# Antibody Fv design against a TonB C-terminal domain-containing protein from Flavobacteriales

Target sequence: MKNLTLLFILCSFFACAQETNTSELKEESPIVYLPKETDVMPVFDGCVLYPTVQENVNCFSAQMNNKFIEIFNSKFDHTKLPKGVVKITYVIGKEGKLKEIKGQGAEELIPYALEVFDEINKDIIYQPAIKNGIPVDVKFSMPFRLQ

Starting heavy and light chains, each numbered sequentially: VH: EVQLVESGGGLIQPGGSLRLSCVVSGFTVSDYRMSWIRQAPGKGLEWVSVIGRYGAPLYADSVKGRFTISRDSSQNTLYLQMNSLRAEDTAVYYCARDHNGFDAWGQGTLVTVSS VL: DIQMTQSPSPLSASVGDRVTITCQASQDISNELNWYQQKPGKAPKLLIHDASKLQAGVPSRFSGSGSGTDFTFTISSLQPEDIATYYCQQDYNYPYTFGGGTKVEIK

The predicted pose of the binder on its target:
Amino acid sequence: MKNLTLLFILCSFFACAQETNTSELKEESPIVYLPKETDVMPVFDGCVLYPTVQENVNCFSAQMNNKFIEIFNSKFDHTKLPKGVVKITYVIGKEGKLKEIKGQGAEELIPYALEVFDEINKDIIYQPAIKNGIPVDVKFSMPFRLQ
Amino acid sequence: EVQLVESGGGLIQPGGSLRLSCVVSGFTVSDYRMSWIRQAPGKGLEWVSVIGRYGAPLYADSVKGRFTISRDSSQNTLYLQMNSLRAEDTAVYYCARDHNGFDAWGQGTLVTVSS
Amino acid sequence: DIQMTQSPSPLSASVGDRVTITCQASQDISNELNWYQQKPGKAPKLLIHDASKLQAGVPSRFSGSGSGTDFTFTISSLQPEDIATYYCQQDYNYPYTFGGGTKVEIK
């Protein structure tokens, strides 16, 4: 093995040691899985656990979308709102709570879509996704179109 | 010790503008839906506007296009910008927090629109 | 818009009387109806949410019932401090709308 450490030693003996002596070790970002990368994914109300991850993803997405549309139409007159597409992305954490909820797309529609999404999910604690026997964070997206 | 305090009311001529403020304490203004509700002298309550937790505004038809609801979370304050004021806008204006109904109200600020 | 029709208005009653106020919505609003008390010169106070759920600290003589389009607010035994105007309000759809109010007076 070659001495790239030698170049690092020349630079690092003084300056790098000072910058690393503070216990400011660089931590890896949390790993966030996609549902198909997990062994078990969360289940939305109205779904059962199916044999394949794809079946479970399909049920979760359909039930969430149906609930979203139900609540959106109950609260808002959609004929008076901005038209467009919003993509909501969110994480179901290893502790079962939603986090990192973001919207992108039709900017004027995003706040309305996020309001409804939060209403559905604010009091739900999911069973988290499992990977290799360990609870993990899992990321989802939900497109919403208002025409 | 939830508190809401309105200010900015006064006497204004038709066509004029006012900005109402509502300073809140005991909670963060962006954690709840926040509304303005008004009451003309001797009359009932009328919902005017709401701002949602994510900033979505809605307005009663009677004020749409003339009033703008907004907030500033750094100052923990709700606002109502009122333009093109009319005599029928004369009322006490309340700000209110929406948490399973309007569960906290300010004392109100009087807006009088008169020639 | 959902119209809220409130009756009677006004209402005169004696201390100790059972007082009943009704509120009718122009369409089904499930149980999403709130009741407020407003004393002269004061802001409204929420008494009941979701048709029948009493707010903390509100005396048990106040109650609410109903669902769909027909709702009832009851004071089981009127007290002198209950002199106020009472409003129903739906929070089913925007715009949120109030009933016209019922002024309760002591005979």

All structures and binding outcomes described here were computed, not measured.

## 1. Light Asn93 to Gly

Mutating light Asn93 to Gly, in CDR-L3, was predicted to strengthen binding. The asparagine had hydrogen-bonded to the backbone of target Ser74, whereas glycine only grazed Ser74 and Lys75. However, neighboring light Tyr94 gained a backbone-to-backbone hydrogen bond with target Lys75, perhaps because glycine let the loop adjust. This variant became the template, the best design so far, against which new mutations were compared.

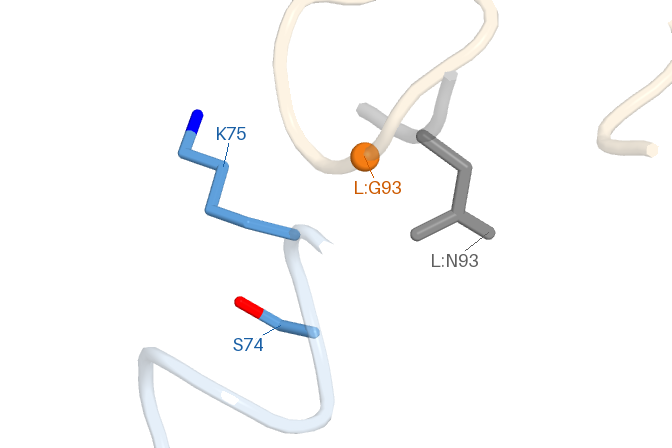
Light Asn93 to Gly near target Ser74 and Lys75, with the old side chain gray, the new one orange and target residues blue. Here and below, any dashes link polar atoms that lie close in one sampled model; the text goes by what most predictions agree on, which may be fewer bonds.

## 2. Light Tyr92 to Ser

Light Tyr92 to Ser gave a predicted loss. The tyrosine had rested against target Ser74, but serine made only glancing contact with Ser74 and Lys75, probably being too small to cover that surface. The template was kept.

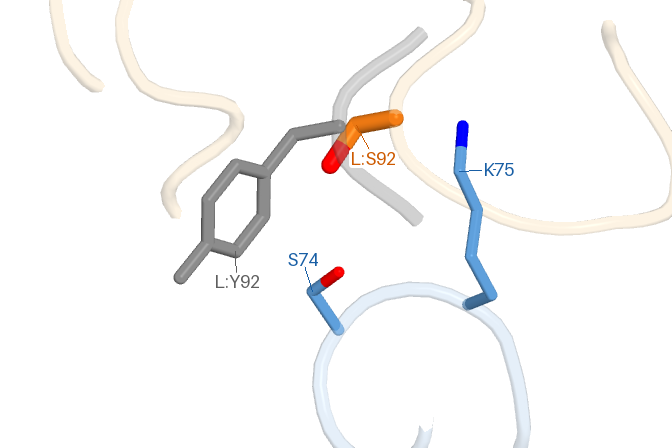
Light Tyr92 to Ser beside target Ser74 and Lys75.

## 3. Heavy Arg53 to Val

The calculation strongly disfavored heavy Arg53 to Val, in CDR-H2. Arginine had formed a salt bridge with target Asp118 and a hydrogen bond from its backbone to target Glu115. The variant could not be placed reliably on the target, suggesting that this acidic stretch of helix needs a long, positively charged partner.

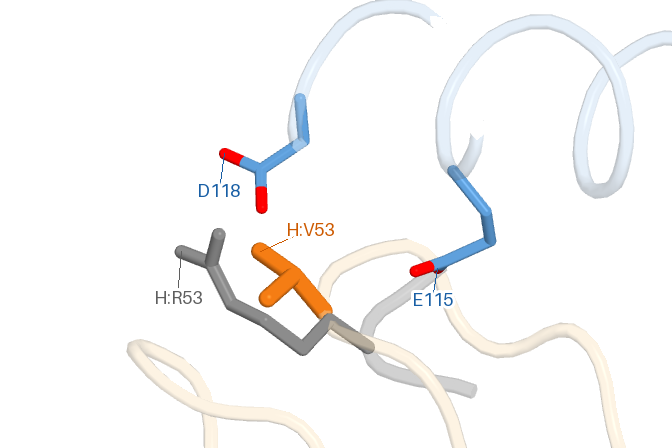
Heavy Arg53 to Val with target Glu115 and Asp118.

## 4. Heavy Tyr54 to Val

Heavy Tyr54 to Val was predicted to weaken binding. The ring had lain across target Pro111, Leu114, Glu115 and Asp118, while valine reached only Ile101 and Leu114. Heavy Arg33 also stopped packing against target Glu115, although the light Tyr92 backbone gained a hydrogen bond to target Lys75. Valine apparently covered too little of the helix.

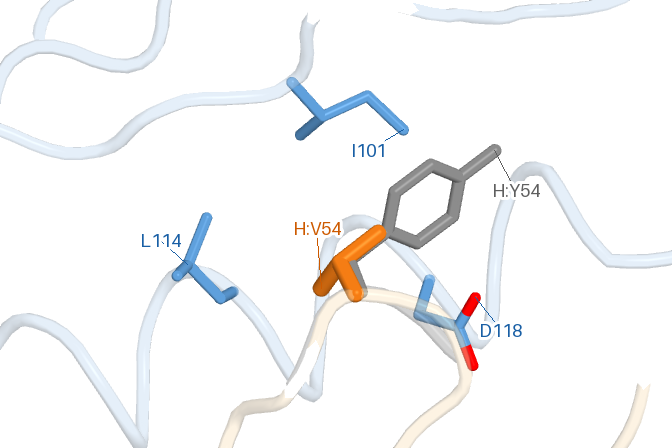
Heavy Tyr54 to Val near target Ile101, Leu114 and Asp118, with the old binder laid onto the new pose.

## 5. Heavy Tyr54 to Val and light Tyr96 to Asp

Combining heavy Tyr54 to Val with light Tyr96 to Asp produced a large predicted loss. The template's Tyr54 covered the helix around target Leu114, and its Tyr96 hydrogen-bonded to target Lys75; the variant had no dependable binding mode. Because valine alone had cost less, aspartate probably added to the loss, despite having a charge complementary to lysine.

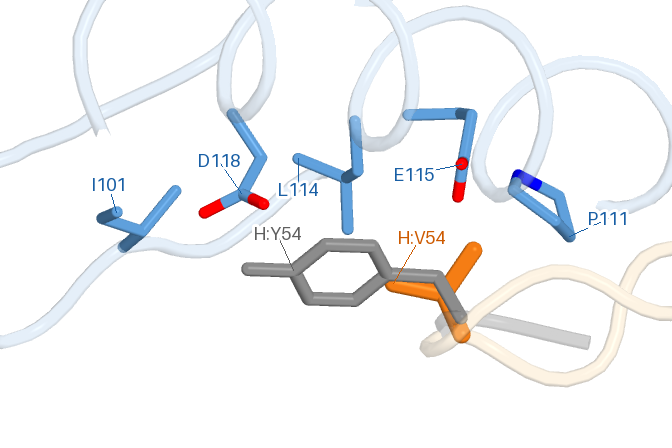
Heavy Tyr54 to Val near target Pro111, Leu114, Glu115 and Asp118, with the variant laid onto the earlier pose.

## 6. Light Tyr96 to Arg

Light Tyr96 to Arg was strongly disfavored by the calculation. It replaced a hydrogen-bond partner of target Lys75 with a like charge, and the modelled complex became uncertain. Repulsion may have contributed, but the aspartate result suggested that losing the tyrosine itself also mattered.

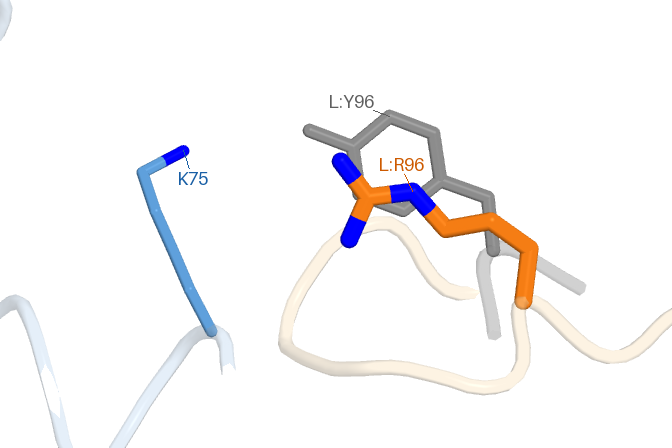
Light Tyr96 to Arg beside target Lys75.

## 7. Light Tyr96 to Trp

A predicted loss followed the mutation of light Tyr96 to Trp. Tryptophan merely brushed target Lys75, where tyrosine had made a hydrogen bond. Lys75 gained a salt bridge with light Glu32 and a hydrogen bond with the light Tyr92 backbone, but these did not compensate. An aromatic ring seemed to soften the loss without replacing the hydroxyl.

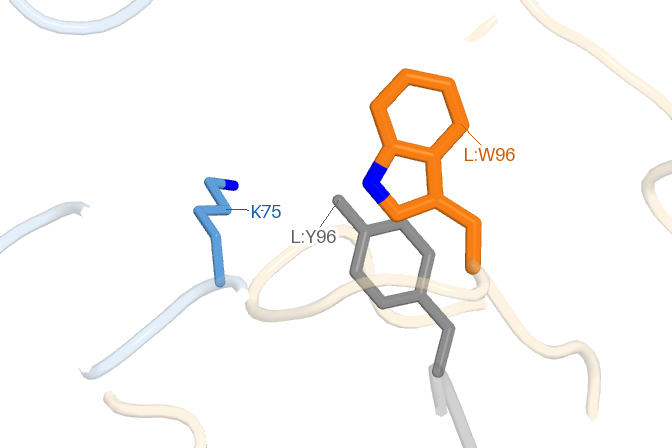
Light Tyr96 to Trp beside target Lys75.

## 8. Heavy Tyr54 to Asn and light Tyr92 to Ile

Together, heavy Tyr54 to Asn and light Tyr92 to Ile were predicted to weaken binding. Asparagine traded the ring's broad packing for faint contact with target Ile101, Leu114 and Asp118. Isoleucine hydrogen-bonded through its backbone to target Lys75 instead of resting on Ser74. Light Tyr96 lost its bond to Lys75, while heavy Lys64 gained one to target Tyr112. The two mutations' effects could not be separated.

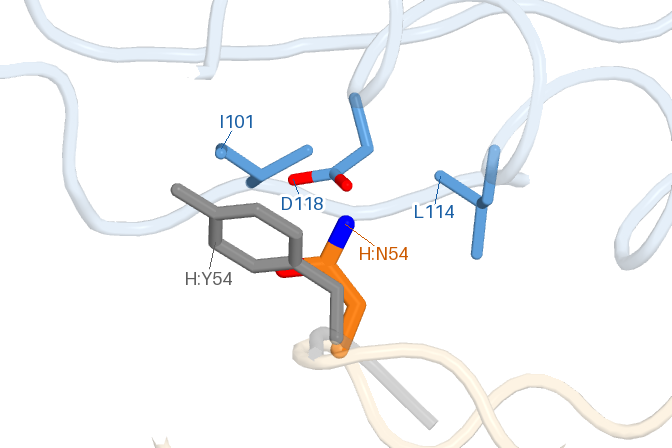
Heavy Tyr54 to Asn near target Ile101, Leu114 and Asp118, with the old binder laid onto the new pose.

## 9. Heavy Pro57 to Leu

The calculation favored heavy Pro57 to Leu, in CDR-H2. The proline backbone had hydrogen-bonded to target Tyr112, whereas leucine only skimmed target Pro111, so its own contacts did not explain the gain. Adjacent heavy Ala56 newly packed against target Glu115, hinting that removing the rigid proline let the loop resettle. This variant became the template.

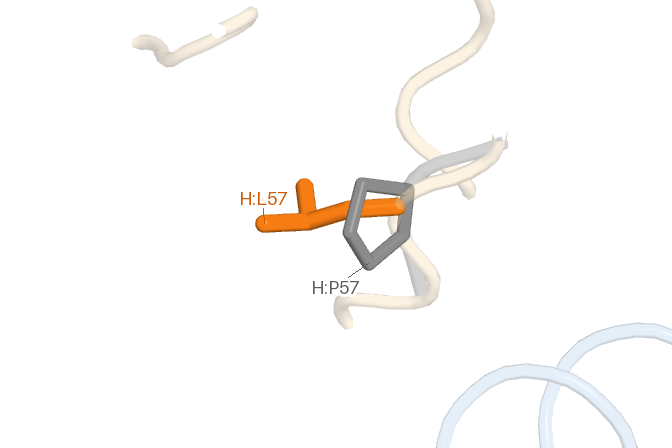
Heavy Pro57 to Leu, with the old binder laid onto the new pose and no target residue close enough to draw.

## 10. Heavy Tyr54 to Thr

Heavy Tyr54 to Thr brought a predicted loss. In the new template, tyrosine lay against target Ile101, Phe117 and Asp118; threonine kept Ile101 and Asp118 but missed Phe117. Heavy Arg33 also lost its packing with target Asp118 and Glu119, and the heavy Arg53 backbone lost a hydrogen bond to Asp118. The ring thus appeared to help seat its neighbors.

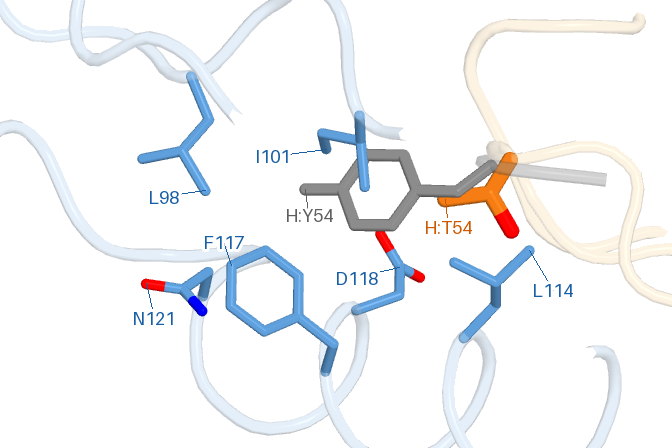
Heavy Tyr54 to Thr among target Ile101, Leu114, Phe117 and Asp118.

## 11. Heavy Tyr54 to Arg and light Tyr94 to Leu

Heavy Tyr54 to Arg with light Tyr94 to Leu was predicted to weaken binding greatly. Arginine left target Ile101 and Phe117 for Pro111 and Leu114, adding a backbone hydrogen bond to Glu115 and a salt bridge with Asp118. Leucine retained contact with target Phe76 but lost the tyrosine's packing and hydrogen bonds with Lys75 and Glu115. The pose shifted, and heavy Arg33 lost its salt bridge with Asp118. New contacts with target Tyr112 and Lys80 did not offset the loss, which could not be assigned to either mutation alone.

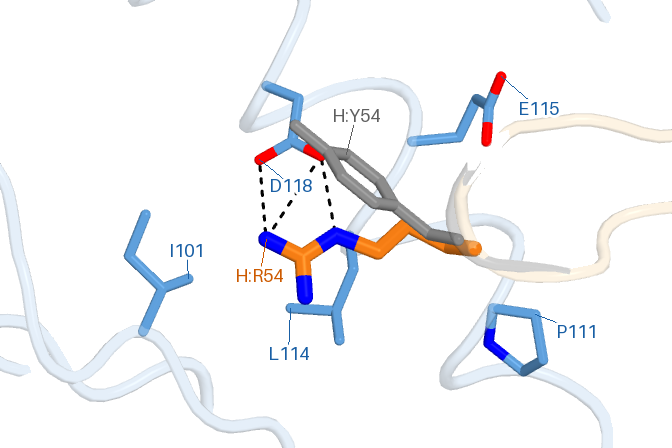
Heavy Tyr54 to Arg near target Pro111, Leu114, Glu115 and Asp118, with the old binder laid onto the new pose.

## 12. Heavy Leu57 to Ile

Heavy Leu57 to Ile left predicted binding essentially unchanged. Both side chains only grazed target Pro111, consistent with a position where the exact aliphatic shape matters little. Leucine stayed in the template.

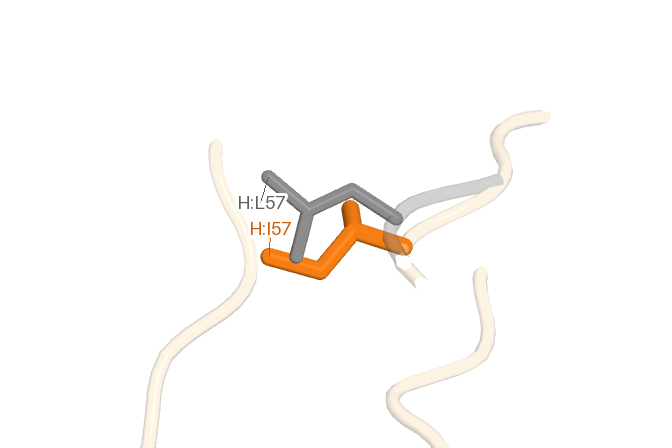
Heavy Leu57 to Ile, with no target residue close enough to draw.

## 13. Heavy Arg33 to Gly and light Tyr92 to His

Pairing heavy Arg33 to Gly, in CDR-H1, with light Tyr92 to His yielded a predicted gain. Arginine had formed salt bridges with target Glu115, Asp118 and Glu119, whereas glycine made no lasting contact. Histidine still rested against target Ser74, and the position's backbone hydrogen bond moved from Lys75 to Ser74.

The pose shifted: heavy Arg53 moved its backbone hydrogen bond from target Asp118 to Glu115, and heavy Tyr54 gained packing with Leu114 and a hydrogen bond to Asp118. This rearrangement may have outweighed the lost salt bridges, but neither mutation was tested alone. Both entered the template.

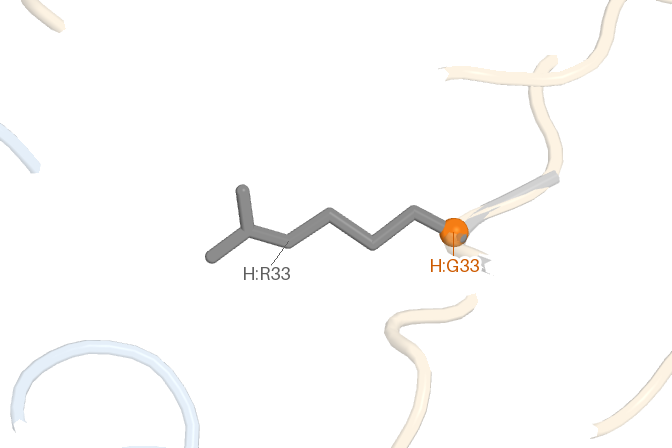
Heavy Arg33 to Gly, with the old binder laid onto the new pose and no target residue close enough to draw.

## 14. Heavy Tyr54 to Phe

The calculation was indifferent to heavy Tyr54 to Phe. Phenylalanine preserved the packing against target Leu114 and Asp118 but gave up the hydrogen bond to Asp118, implying that the ring mattered more than the hydroxyl. The template kept tyrosine.

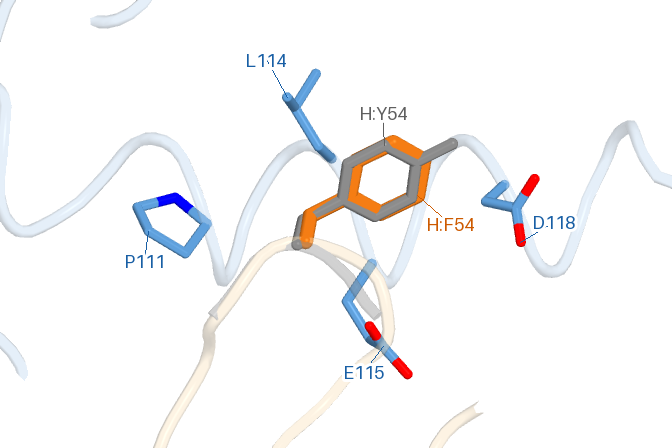
Heavy Tyr54 to Phe with target Pro111, Leu114, Glu115 and Asp118.

## 15. Heavy Arg53 to Asp and heavy Tyr54 to Val

A large predicted loss resulted from heavy Arg53 to Asp with heavy Tyr54 to Val. The pair removed both the salt bridge to target Asp118 and the ring against Leu114, and no credible pose emerged. Aspartate would probably be repelled by target Glu115 and Asp118, although its share of the loss was not isolated.

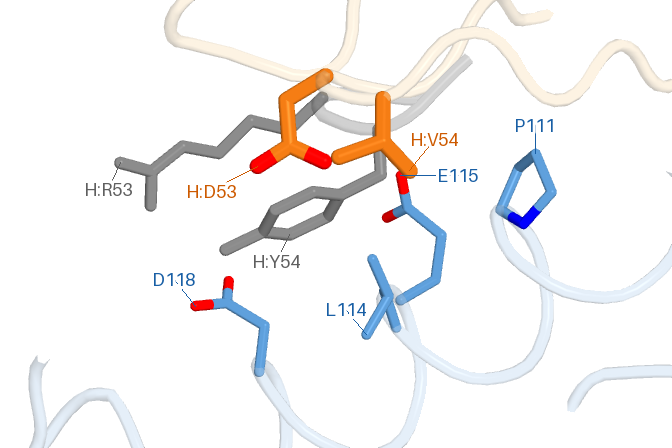
Heavy Arg53 to Asp and Tyr54 to Val near target Leu114, Glu115 and Asp118, with the variant laid onto the earlier pose.

## 16. Heavy Gly52 to His and heavy Tyr54 to Leu

The calculation strongly disfavored heavy Gly52 to His combined with heavy Tyr54 to Leu. Glycine had sat at the edge of contact with target Glu115, and tyrosine against Leu114 and Asp118; the variant's position on the target was unresolved. Histidine may have crowded the loop while leucine failed to replace the ring, but neither was examined separately.

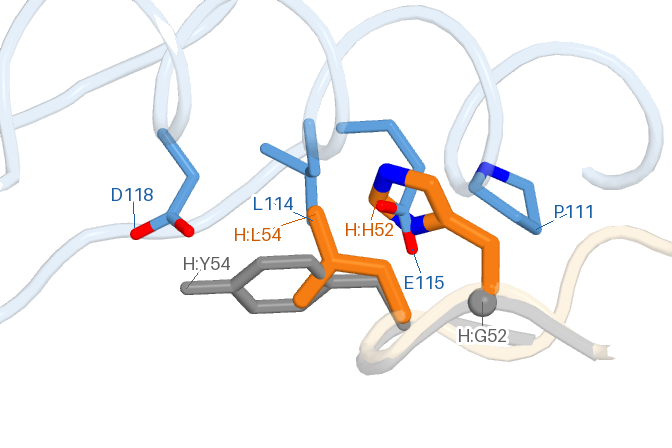
Heavy Gly52 to His and Tyr54 to Leu near target Leu114, Glu115 and Asp118, with the variant laid onto the earlier pose.

## 17. Light Tyr94 to Arg

Light Tyr94 to Arg was predicted to weaken binding. Arginine kept the backbone hydrogen bond with target Lys75 and the packing against Lys75 and Phe76, but brought a positive charge close to the lysine, a likely source of repulsion. Light Tyr96 lost its hydrogen bond to Lys75, and heavy Arg53 its backbone bond to target Glu115. New contacts from light Glu32 to Lys75 and heavy Tyr54 to target Pro111 did not compensate.

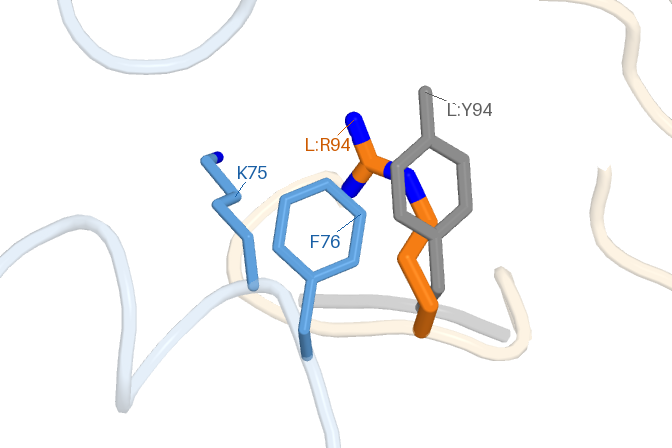
Light Tyr94 to Arg with target Lys75 and Phe76.

## Final design

The best design came from round 13 and carried heavy Gly33 and Leu57 with light His92 and Gly93. It showed a large predicted gain over the starting design, and its interface was modelled with confidence.

Final sequences: VH: EVQLVESGGGLIQPGGSLRLSCVVSGFTVSDYGMSWIRQAPGKGLEWVSVIGRYGALLYADSVKGRFTISRDSSQNTLYLQMNSLRAEDTAVYYCARDHNGFDAWGQGTLVTVSS VL: DIQMTQSPSPLSASVGDRVTITCQASQDISNELNWYQQKPGKAPKLLIHDASKLQAGVPSRFSGSGSGTDFTFTISSLQPEDIATYYCQQDHGYPYTFGGGTKVEIK

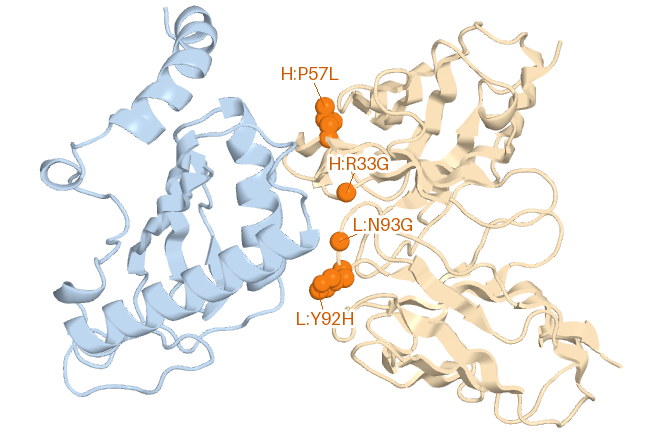
The final complex, with the target pale blue, the binder pale orange and side chains that differ from the start as orange spheres.

## What the predictions favor

On the target helix bearing Leu114, Glu115 and Asp118, the predictions favored arginine at heavy 53 for a salt bridge and an aromatic ring, Tyr or Phe, at heavy 54. Heavy Ala56, Leu57 and Leu58 extended the interface over target Pro111, Tyr112 and Phe76, with Leu and Ile about equally suitable at heavy 57. The salt bridges of heavy Arg33 were dispensable, at least alongside light His92.

Around target Ser74, Lys75 and Phe76, the predictions favored backbone hydrogen bonds from CDR-L3, a ring at light 92, glycine at light 93, and tyrosines at light 94 and 96, the latter hydrogen-bonding to Lys75.

They argued against uncharged or acidic replacements for heavy Arg53, nonaromatic residues at heavy 54, serine at light 92, positive charge beside target Lys75, and replacing light Tyr96, even with an acid or another ring.